Substitutions in a nanobody modelled against a DUF2513 protein

The starting design was a 125-residue nanobody (VHH), modelled against a DUF2513 domain-containing protein from Rhodobacterales. It had no reliably predicted position on the target. All structures and binding effects described here were computed, and none was measured.

Target sequence: MPKRDLERLRAILFKAESIDINEDDYVSGYIDMMSDLSAEDAYQLLLMRDAGLIEGKDAGLGLFRITNAGHDFLDAVRDEGIWEKTKSRIVKAGGSATLDVVKEIAVSLISRAVLG

Starting design: QVQLQESGGGTVQPGGSLKLSCSAAPERTSSIIAMGWFRQAPGQEREFVAGIIWVGSQTYYADSVKGRFTISRDNAMNAVYLQMNSVKAEDTAVYYCAAVTNVRNGVGADAYDYWGQGTQVTVSS

Backbone model:
Amino acid sequence: MPKRDLERLRAILFKAESIDINEDDYVSGYIDMMSDLSAEDAYQLLLMRDAGLIEGKDAGLGLFRITNAGHDFLDAVRDEGIWEKTKSRIVKAGGSATLDVVKEIAVSLISRAVLG
Amino acid sequence: QVQLQESGGGTVQPGGSLKLSCSAAPERTSSIIAMGWFRQAPGQEREFVAGIIWVGSQTYYADSVKGRFTISRDNAMNAVYLQMNSVKAEDTAVYYCAAVTNVRNGVGADAYDYWGQGTQVTVSS
């Protein structure tokens, strides 16, 4: 049974962010990731859609756009230092967290770093 | 490497308004985690004024400016603005824009790894 895999999920979002929208189909805003999609990757995409981080009827097939919430999530966990500390906090709290809680932890860590 | 350029400084009457701008270049990607404004009056230590975290555009203010100053960002560019309203003589200082691109090096002001040259704001009657 596939599981939520935060590392894989984060890597997929970075990859998706690097893929250009086709100018001929810019109205949808969708990217196409179908050719490089493993079953584990497809499962993470479905979890991200469930959480509102991506949008698309065929997101599990690799056709989707990143939502504003998805961009906010990616921005929160983009810095490697923040990401490592976020994972450590999740492990200390029992090893599991929803994607919303992951983002909240990352933002809290950023706030503490920049505000003291 | 990020280069920060402040603009908009000048002289303003007490109770007046002024808007400062800061742009980051050549940074075109999202390596910036946060940006902020600091200020330093002659003979004083540099102090935090306002900051904005890129995620969700969450903002923070020093108590001395809360309710009078507003920090904002341009969603399409790596730029931030400081709207200064109801200014007081004590707001006279050189204002510095600063950016955080990673968090491994410190907290507070030490977390800011890039700094602009500063722009003078003078509040005089």
């Amino acid at each position: 049974m596939p599981k939520r895999d935060l590392e894989r999920l984060r890597a997929i979002l970075f990859k998706a962010e690097s893929i250009d929208i086709n100018e001929d189909d810019y109205v949808s805003g969708y990217i196409d990731m179908m050719s490089d999609l493993s079953a584990e990757d497809a499962y993470q995409l479905l979890l991200m859609r469930d959480a509102g981080l991506i949008e698309g009827k065929d997101a599990g097939l690799g056709l989707f756009r990143i939502t504003n919430a998805g961009h906010d999530f990616l921005d929160a966990v983009r810095d490697e230092g923040i990401w490592e500390k976020t994972k450590s906090r999740i492990v200390k709290a029992g090893g599991s967290a929803t994607l919303d809680v992951v983002k909240e932890i990352a933002v809290s860590l950023i706030s503490r770093a920049v505000l003291g | 490497q990020v280069q920060l350029q402040e603009s908009g400084g000048g002289t303003v009457q007490p109770g007046g308004s002024l808007k400062l701008s800061c742009s980051a270049a050549p940074e075109r990607t999202s390596s910036i985690i946060a940006m902020g404004w600091f200020r330093q009056a002659p003979g004083q230590e540099r102090e935090f004024v306002a900051g904005i975290i890129w995620v969700g555009s969450q903002t923070y203010y020093a108590d001395s400016v809360k309710g009078r100053f507003t920090i904002s960002r341009d969603n399409a560019m790596n730029a931030v603005y400081l709207q200064m309203n109801s200014v007081k003589a004590e707001d006279t200082a050189v204002y510095y824009c600063a950016a955080v691109t990673n968090v491994r090096n410190g907290v507070g002001a030490d977390a800011y790894d890039y700094w602009g040259q500063g722009t003078q704001v003078t509040v005089s009657s």

Residues are numbered sequentially along each chain, not by an antibody scheme.

The first candidate, A111F, put an aromatic ring in place of the binder's small CDR3 residue Ala111, which had no assignable contacts. Its affinity was estimated to be lower than that of the starting design. Its placement stayed uncertain, so contacts could not explain the loss.

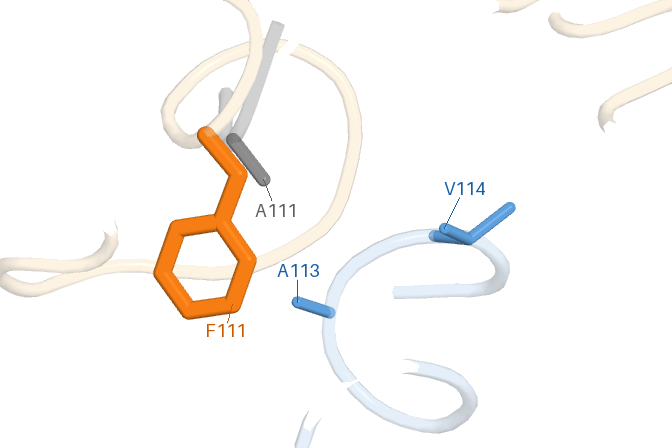
A111F near target Ala113 and Val114, with the old side chain gray, the new one orange and target residues blue. The close-ups each come from a single predicted structure, whose polar contacts are dashed; the text follows the consensus of the predictions, so the two can differ.

V55N made the binder's Val55, in CDR2 and also without known partners, polar. The predicted verdict was reduced binding. No dependable pose emerged to show why.

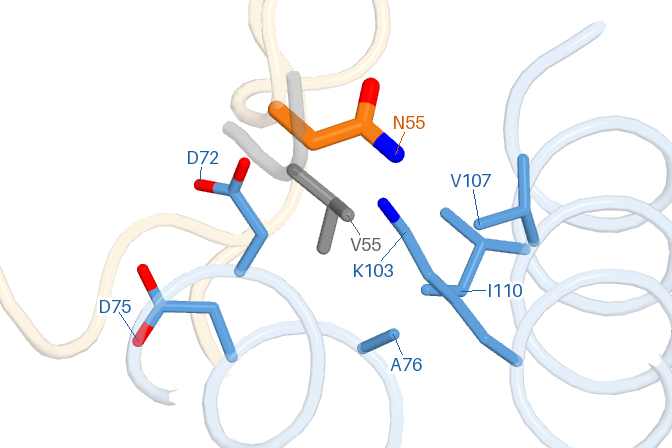
V55N with target Asp72, Asp75, Ala76, Lys103, Val107 and Ile110.

A34R gave CDR1 a long, positive side chain in place of Ala34, whose contacts were unknown. This binder was expected to bind less avidly than the starting design. Its position too was unresolved.

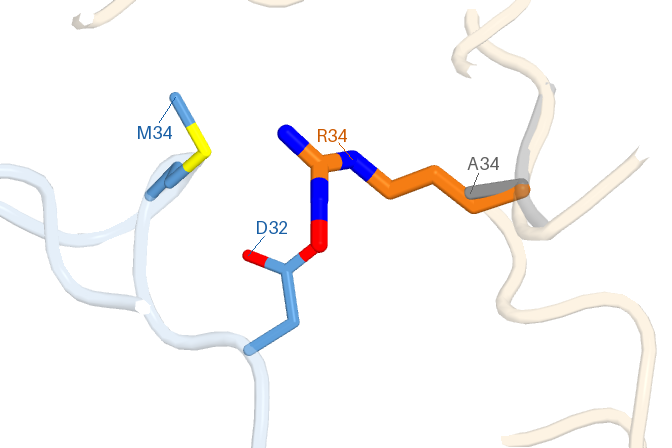
A34R with target Asp32 and Met34, the old binder laid onto the new pose.

Y112Q replaced the ring of CDR3 Tyr112, which had no established partner, with an amide. Affinity was estimated to fall below that of the starting design. The model again offered no trustworthy interface to interpret.

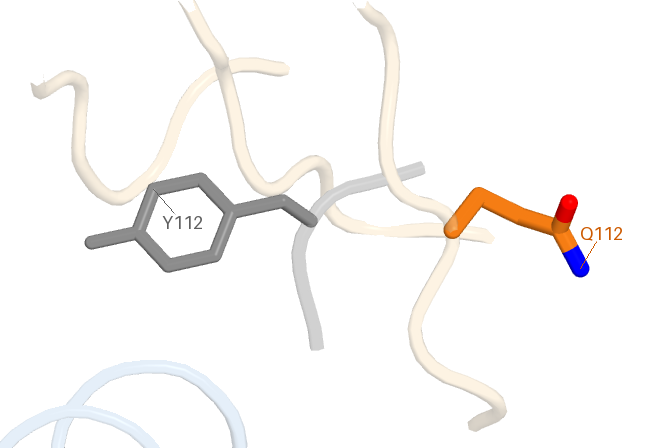
Y112Q, the old binder laid onto the new pose, with no target residue close enough to draw.

G106T added a branched side chain at CDR3 Gly106, likewise without defined contacts. The computed verdict was essentially unchanged binding. The pose remained unsettled, and the starting design was kept.

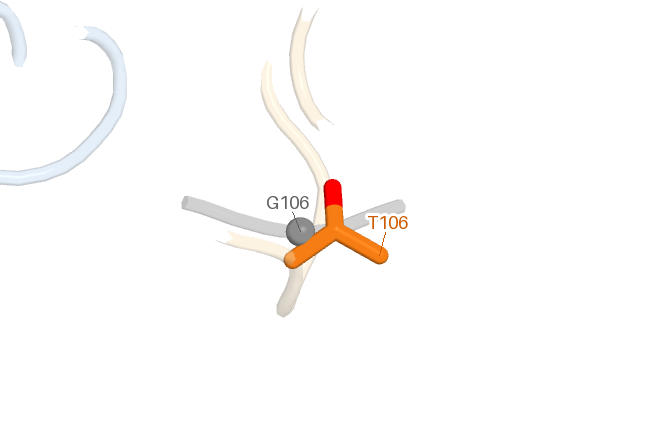
G106T, with no target residue close enough to draw.

V103Y exchanged CDR3 Val103, whose surroundings on the target were undefined, for tyrosine. The binder was predicted to bind more avidly than the starting design and became the best design so far. It now had a credible pose, with Tyr103 forming a backbone hydrogen bond to target Asp79 and lying against Gly81, Ile82 and Leu109. The broad ring probably anchored the loop on a surface that valine could not cover.

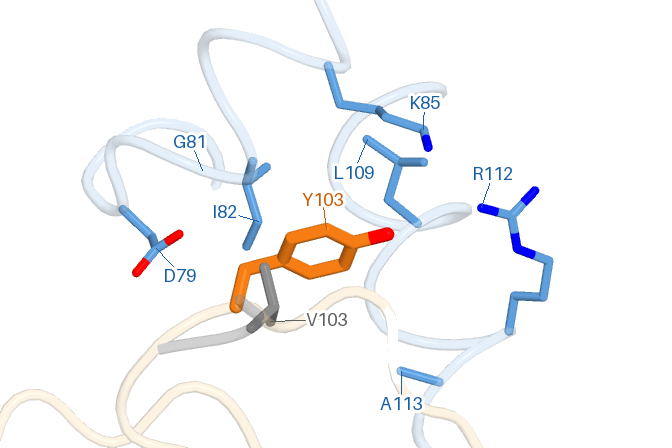
V103Y with target Asp79, Gly81, Ile82, Lys85, Leu109, Arg112 and Ala113.

A111K placed lysine at the binder's Ala111, which now rested on target Ala113. Affinity was estimated to be far lower than that of the best design so far. The pose became unreliable again. Since phenylalanine had also fared poorly here, the position probably had little room for bulk.

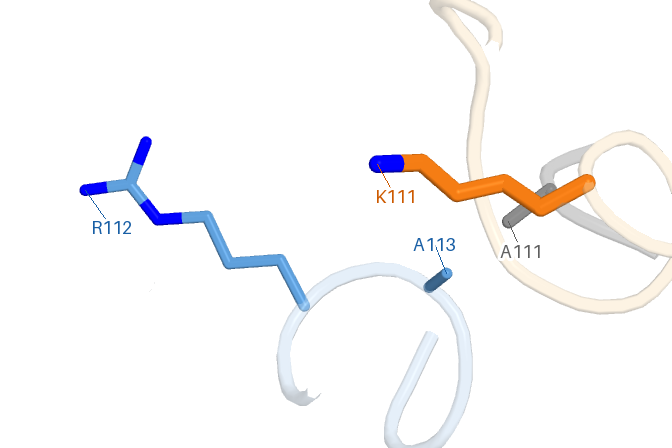
A111K with target Arg112 and Ala113.

Y60R changed CDR2 Tyr60, which lay against target Ser111 and Leu115. The predicted verdict was reduced binding. Arg60 kept the Leu115 contact but lost Ser111, suggesting that a flat ring covered this uncharged patch better than a flexible, charged chain.

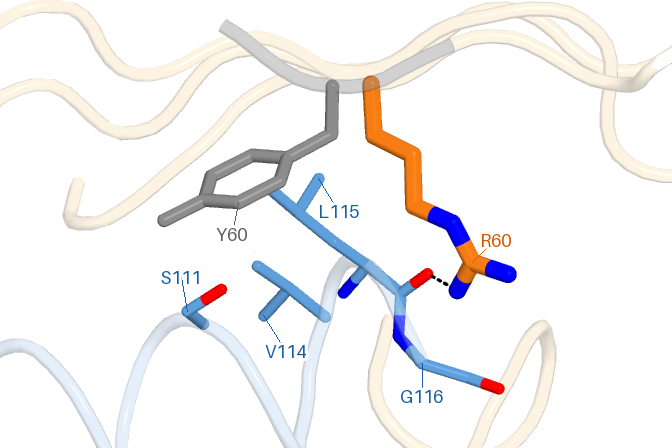
Y60R with target Ser111, Val114, Leu115 and Gly116.

I33M altered CDR1 Ile33, which touched target Asp79, Ile82 and Ile110. The binder was expected to bind more avidly than the best design so far, and Met33 was carried forward. It kept Asp79 and Ile110 and gave up Ile82, while the binder's Val55 gained a contact with target Val107. Unbranched methionine may have let the neighbouring loops settle more closely.

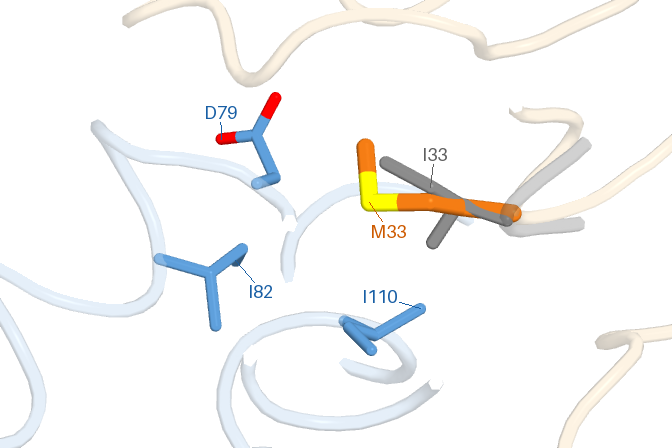
I33M with target Asp79, Ile82 and Ile110.

V107S substituted serine for the binder's CDR3 Val107, which sat against target Gly116. Estimated affinity was close to that of the best design so far, and valine stayed. Ser107 only grazed Gly116, so that contact apparently contributed little.

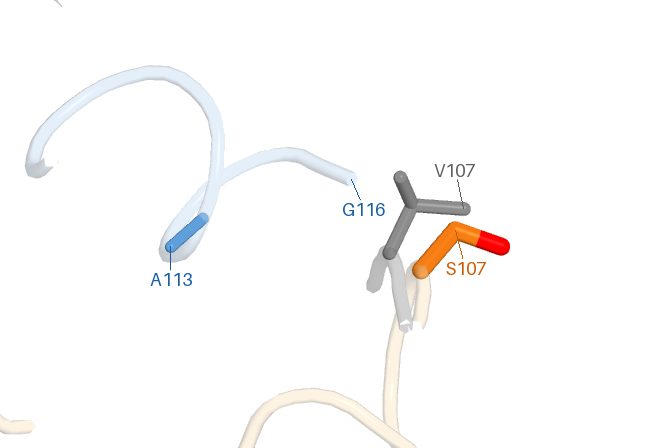
V107S with target Ala113 and Gly116.

M33W enlarged the binder's Met33, then in contact with target Asp79 and Ile110. The computed verdict was greatly reduced binding. The complex lost its well-defined pose, perhaps because a rigid indole could not fit a space that accepted isoleucine and methionine.

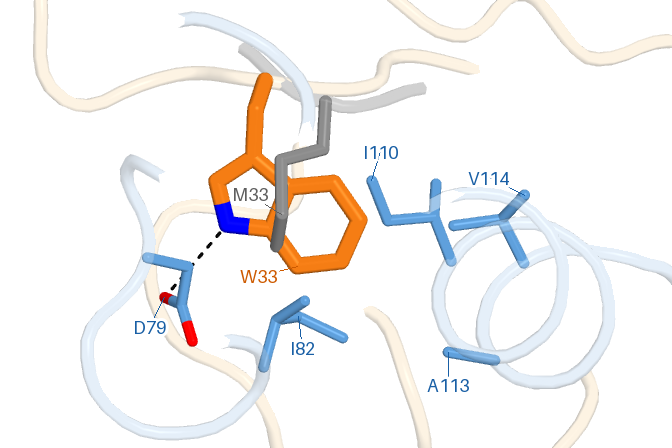
M33W with target Asp79, Ile82, Ile110, Ala113 and Val114.

N105W replaced CDR3 Asn105, which just brushed target Lys85. This binder was predicted to bind less avidly than the best design so far. Trp105 did pack against Lys85, so the contacts alone did not explain the decline.

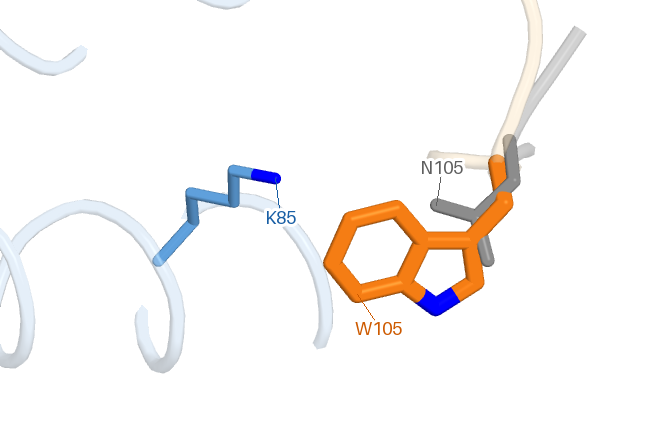
N105W with target Lys85.

Y112R put arginine at the binder's Tyr112, which leaned on target Val114. Its affinity was estimated to be lower than that of the best design so far. Arg112 made only glancing contact with target Ala113 through Gly116, although the binder's Met33 picked up Ile82. Together with the glutamine result, this suggested that the ring suited nonpolar Val114 better than a flexible polar chain.

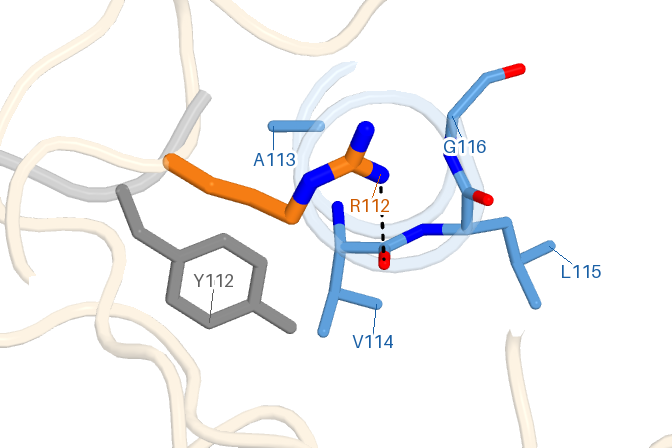
Y112R with target Ala113, Val114, Leu115 and Gly116.

G106D introduced a negative charge at the binder's Gly106, which scarcely reached target Ala113. The predicted verdict was roughly unchanged binding, and glycine was retained. Asp106 was just as peripheral, and added contacts elsewhere, Tyr103 with target Leu109 and a hydrogen bond from Asn105 to target Lys85, brought no clear benefit. As with threonine, the side chain here seemed to matter little.

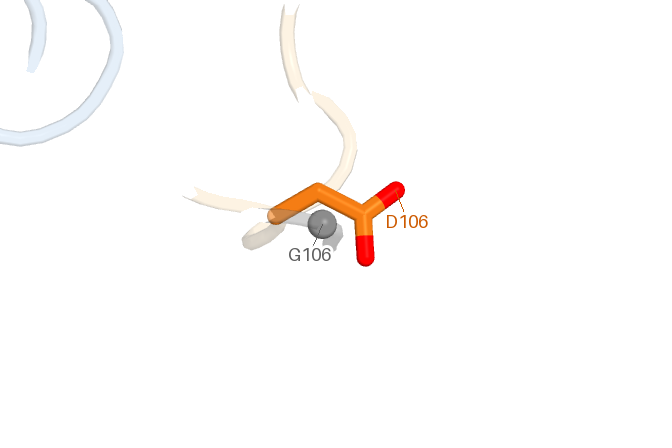
G106D, with no target residue close enough to draw.

G51V added a side chain to CDR2 Gly51, which had no consistent contact with the target. The binder was expected to bind far more avidly than the best design so far, and took its place. Val51 packed against target Val114, and the binder's Gly108 gained a backbone-to-backbone hydrogen bond with target Ala113. Valine probably filled a hydrophobic gap and helped seat the helix end against CDR3.

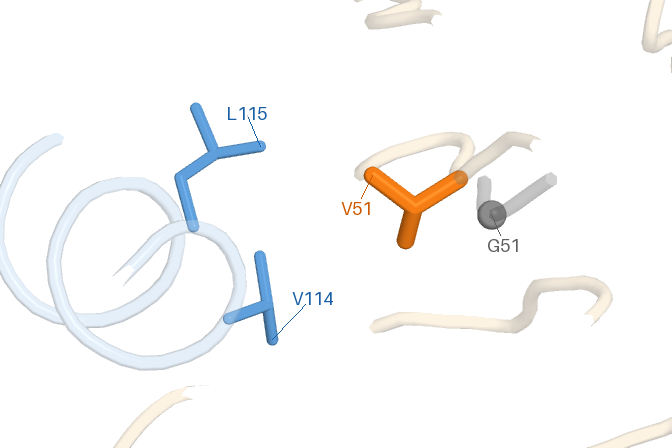
G51V with target Val114 and Leu115.

G108F changed that CDR3 glycine, the backbone partner of target Ala113. Affinity was estimated to be far lower than that of the best design so far. Phe108 contacted target Val114, Leu115 and Gly116, but the Ala113 hydrogen bond disappeared. The binder's Val100 gained packing on Val114 and Tyr112 a hydrogen bond to its backbone, while the binder's Val107 lost Gly116 and Ala111 lost Val114. The ring seemed to have displaced a loop that relied on glycine for its close approach.

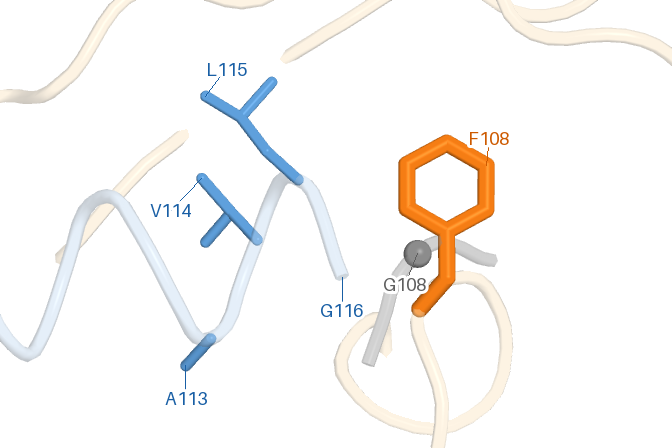
G108F with target Ala113, Val114, Leu115 and Gly116.

V100L lengthened CDR3 Val100, which only skimmed target Val114. The computed verdict was improved binding, and the substitution was kept. Leu100 packed against Val114, its extra carbon probably closing the remaining gap.

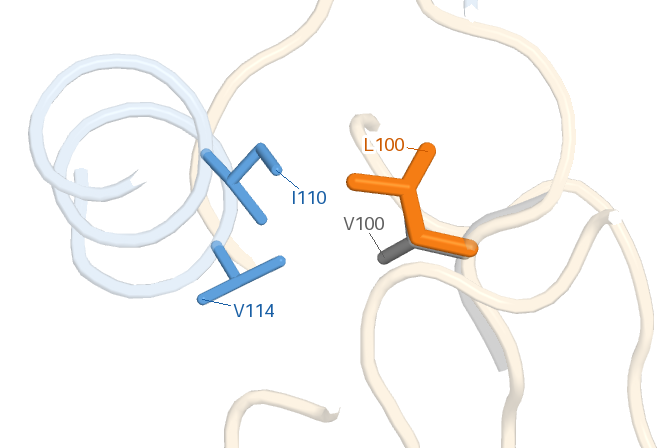
V100L with target Ile110 and Val114.

The best design overall carried I33M, G51V, V100L and V103Y. It had a confidently modelled interface and was predicted to bind far better than the starting design.

Final design: QVQLQESGGGTVQPGGSLKLSCSAAPERTSSIMAMGWFRQAPGQEREFVAVIIWVGSQTYYADSVKGRFTISRDNAMNAVYLQMNSVKAEDTAVYYCAALTNYRNGVGADAYDYWGQGTQVTVSS

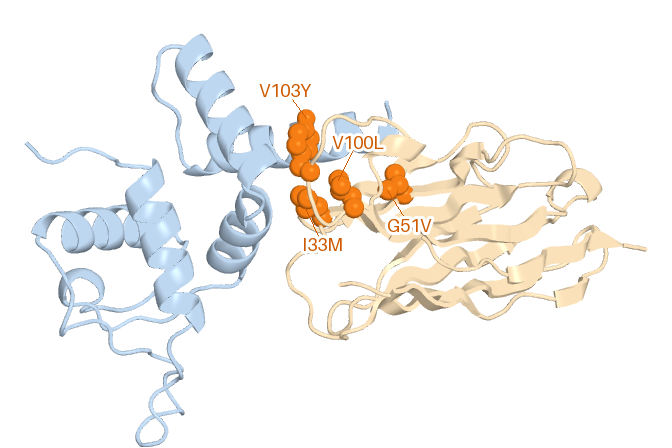
The final complex, with the target pale blue, the binder pale orange and the side chains that differ from the start as orange spheres.

The predictions favored a binder that enclosed the nonpolar helix end from target Ile110 to Leu115. Target Val114 was central, surrounded by the binder's Val51, Leu100, Ala111 and Tyr112, and modest aliphatic additions at binder positions 51 and 100 were rewarded. The binder's Tyr60 and framework Phe48 covered target Leu115, and Ile53 met Ile110 and Ser111. Beside this patch, the predictions favored tyrosine at binder position 103, against target Gly81, Ile82 and Lys85 with a backbone hydrogen bond to Asp79, and flexible methionine at 33, against Asp79 and Ile110. The binder's Ser30 added a backbone hydrogen bond to target Arg78, and Val55 touched target Asp72, Asp75, Ala76 and Val107.

The models also favored keeping the binder's Gly108 and Ala111 small where they met target Ala113. They disfavored tryptophan at binder positions 33 and 105, arginine in place of Tyr60 or Tyr112, and glutamine at 112. Asn55 and Arg34 also fared poorly, though only before a reliable pose existed, while positions 106 and 107 tolerated the polar residues tried. Overall, filling small gaps around the target's hydrophobic residues was predicted to help, provided that CDR3 could still lie close to the target backbone.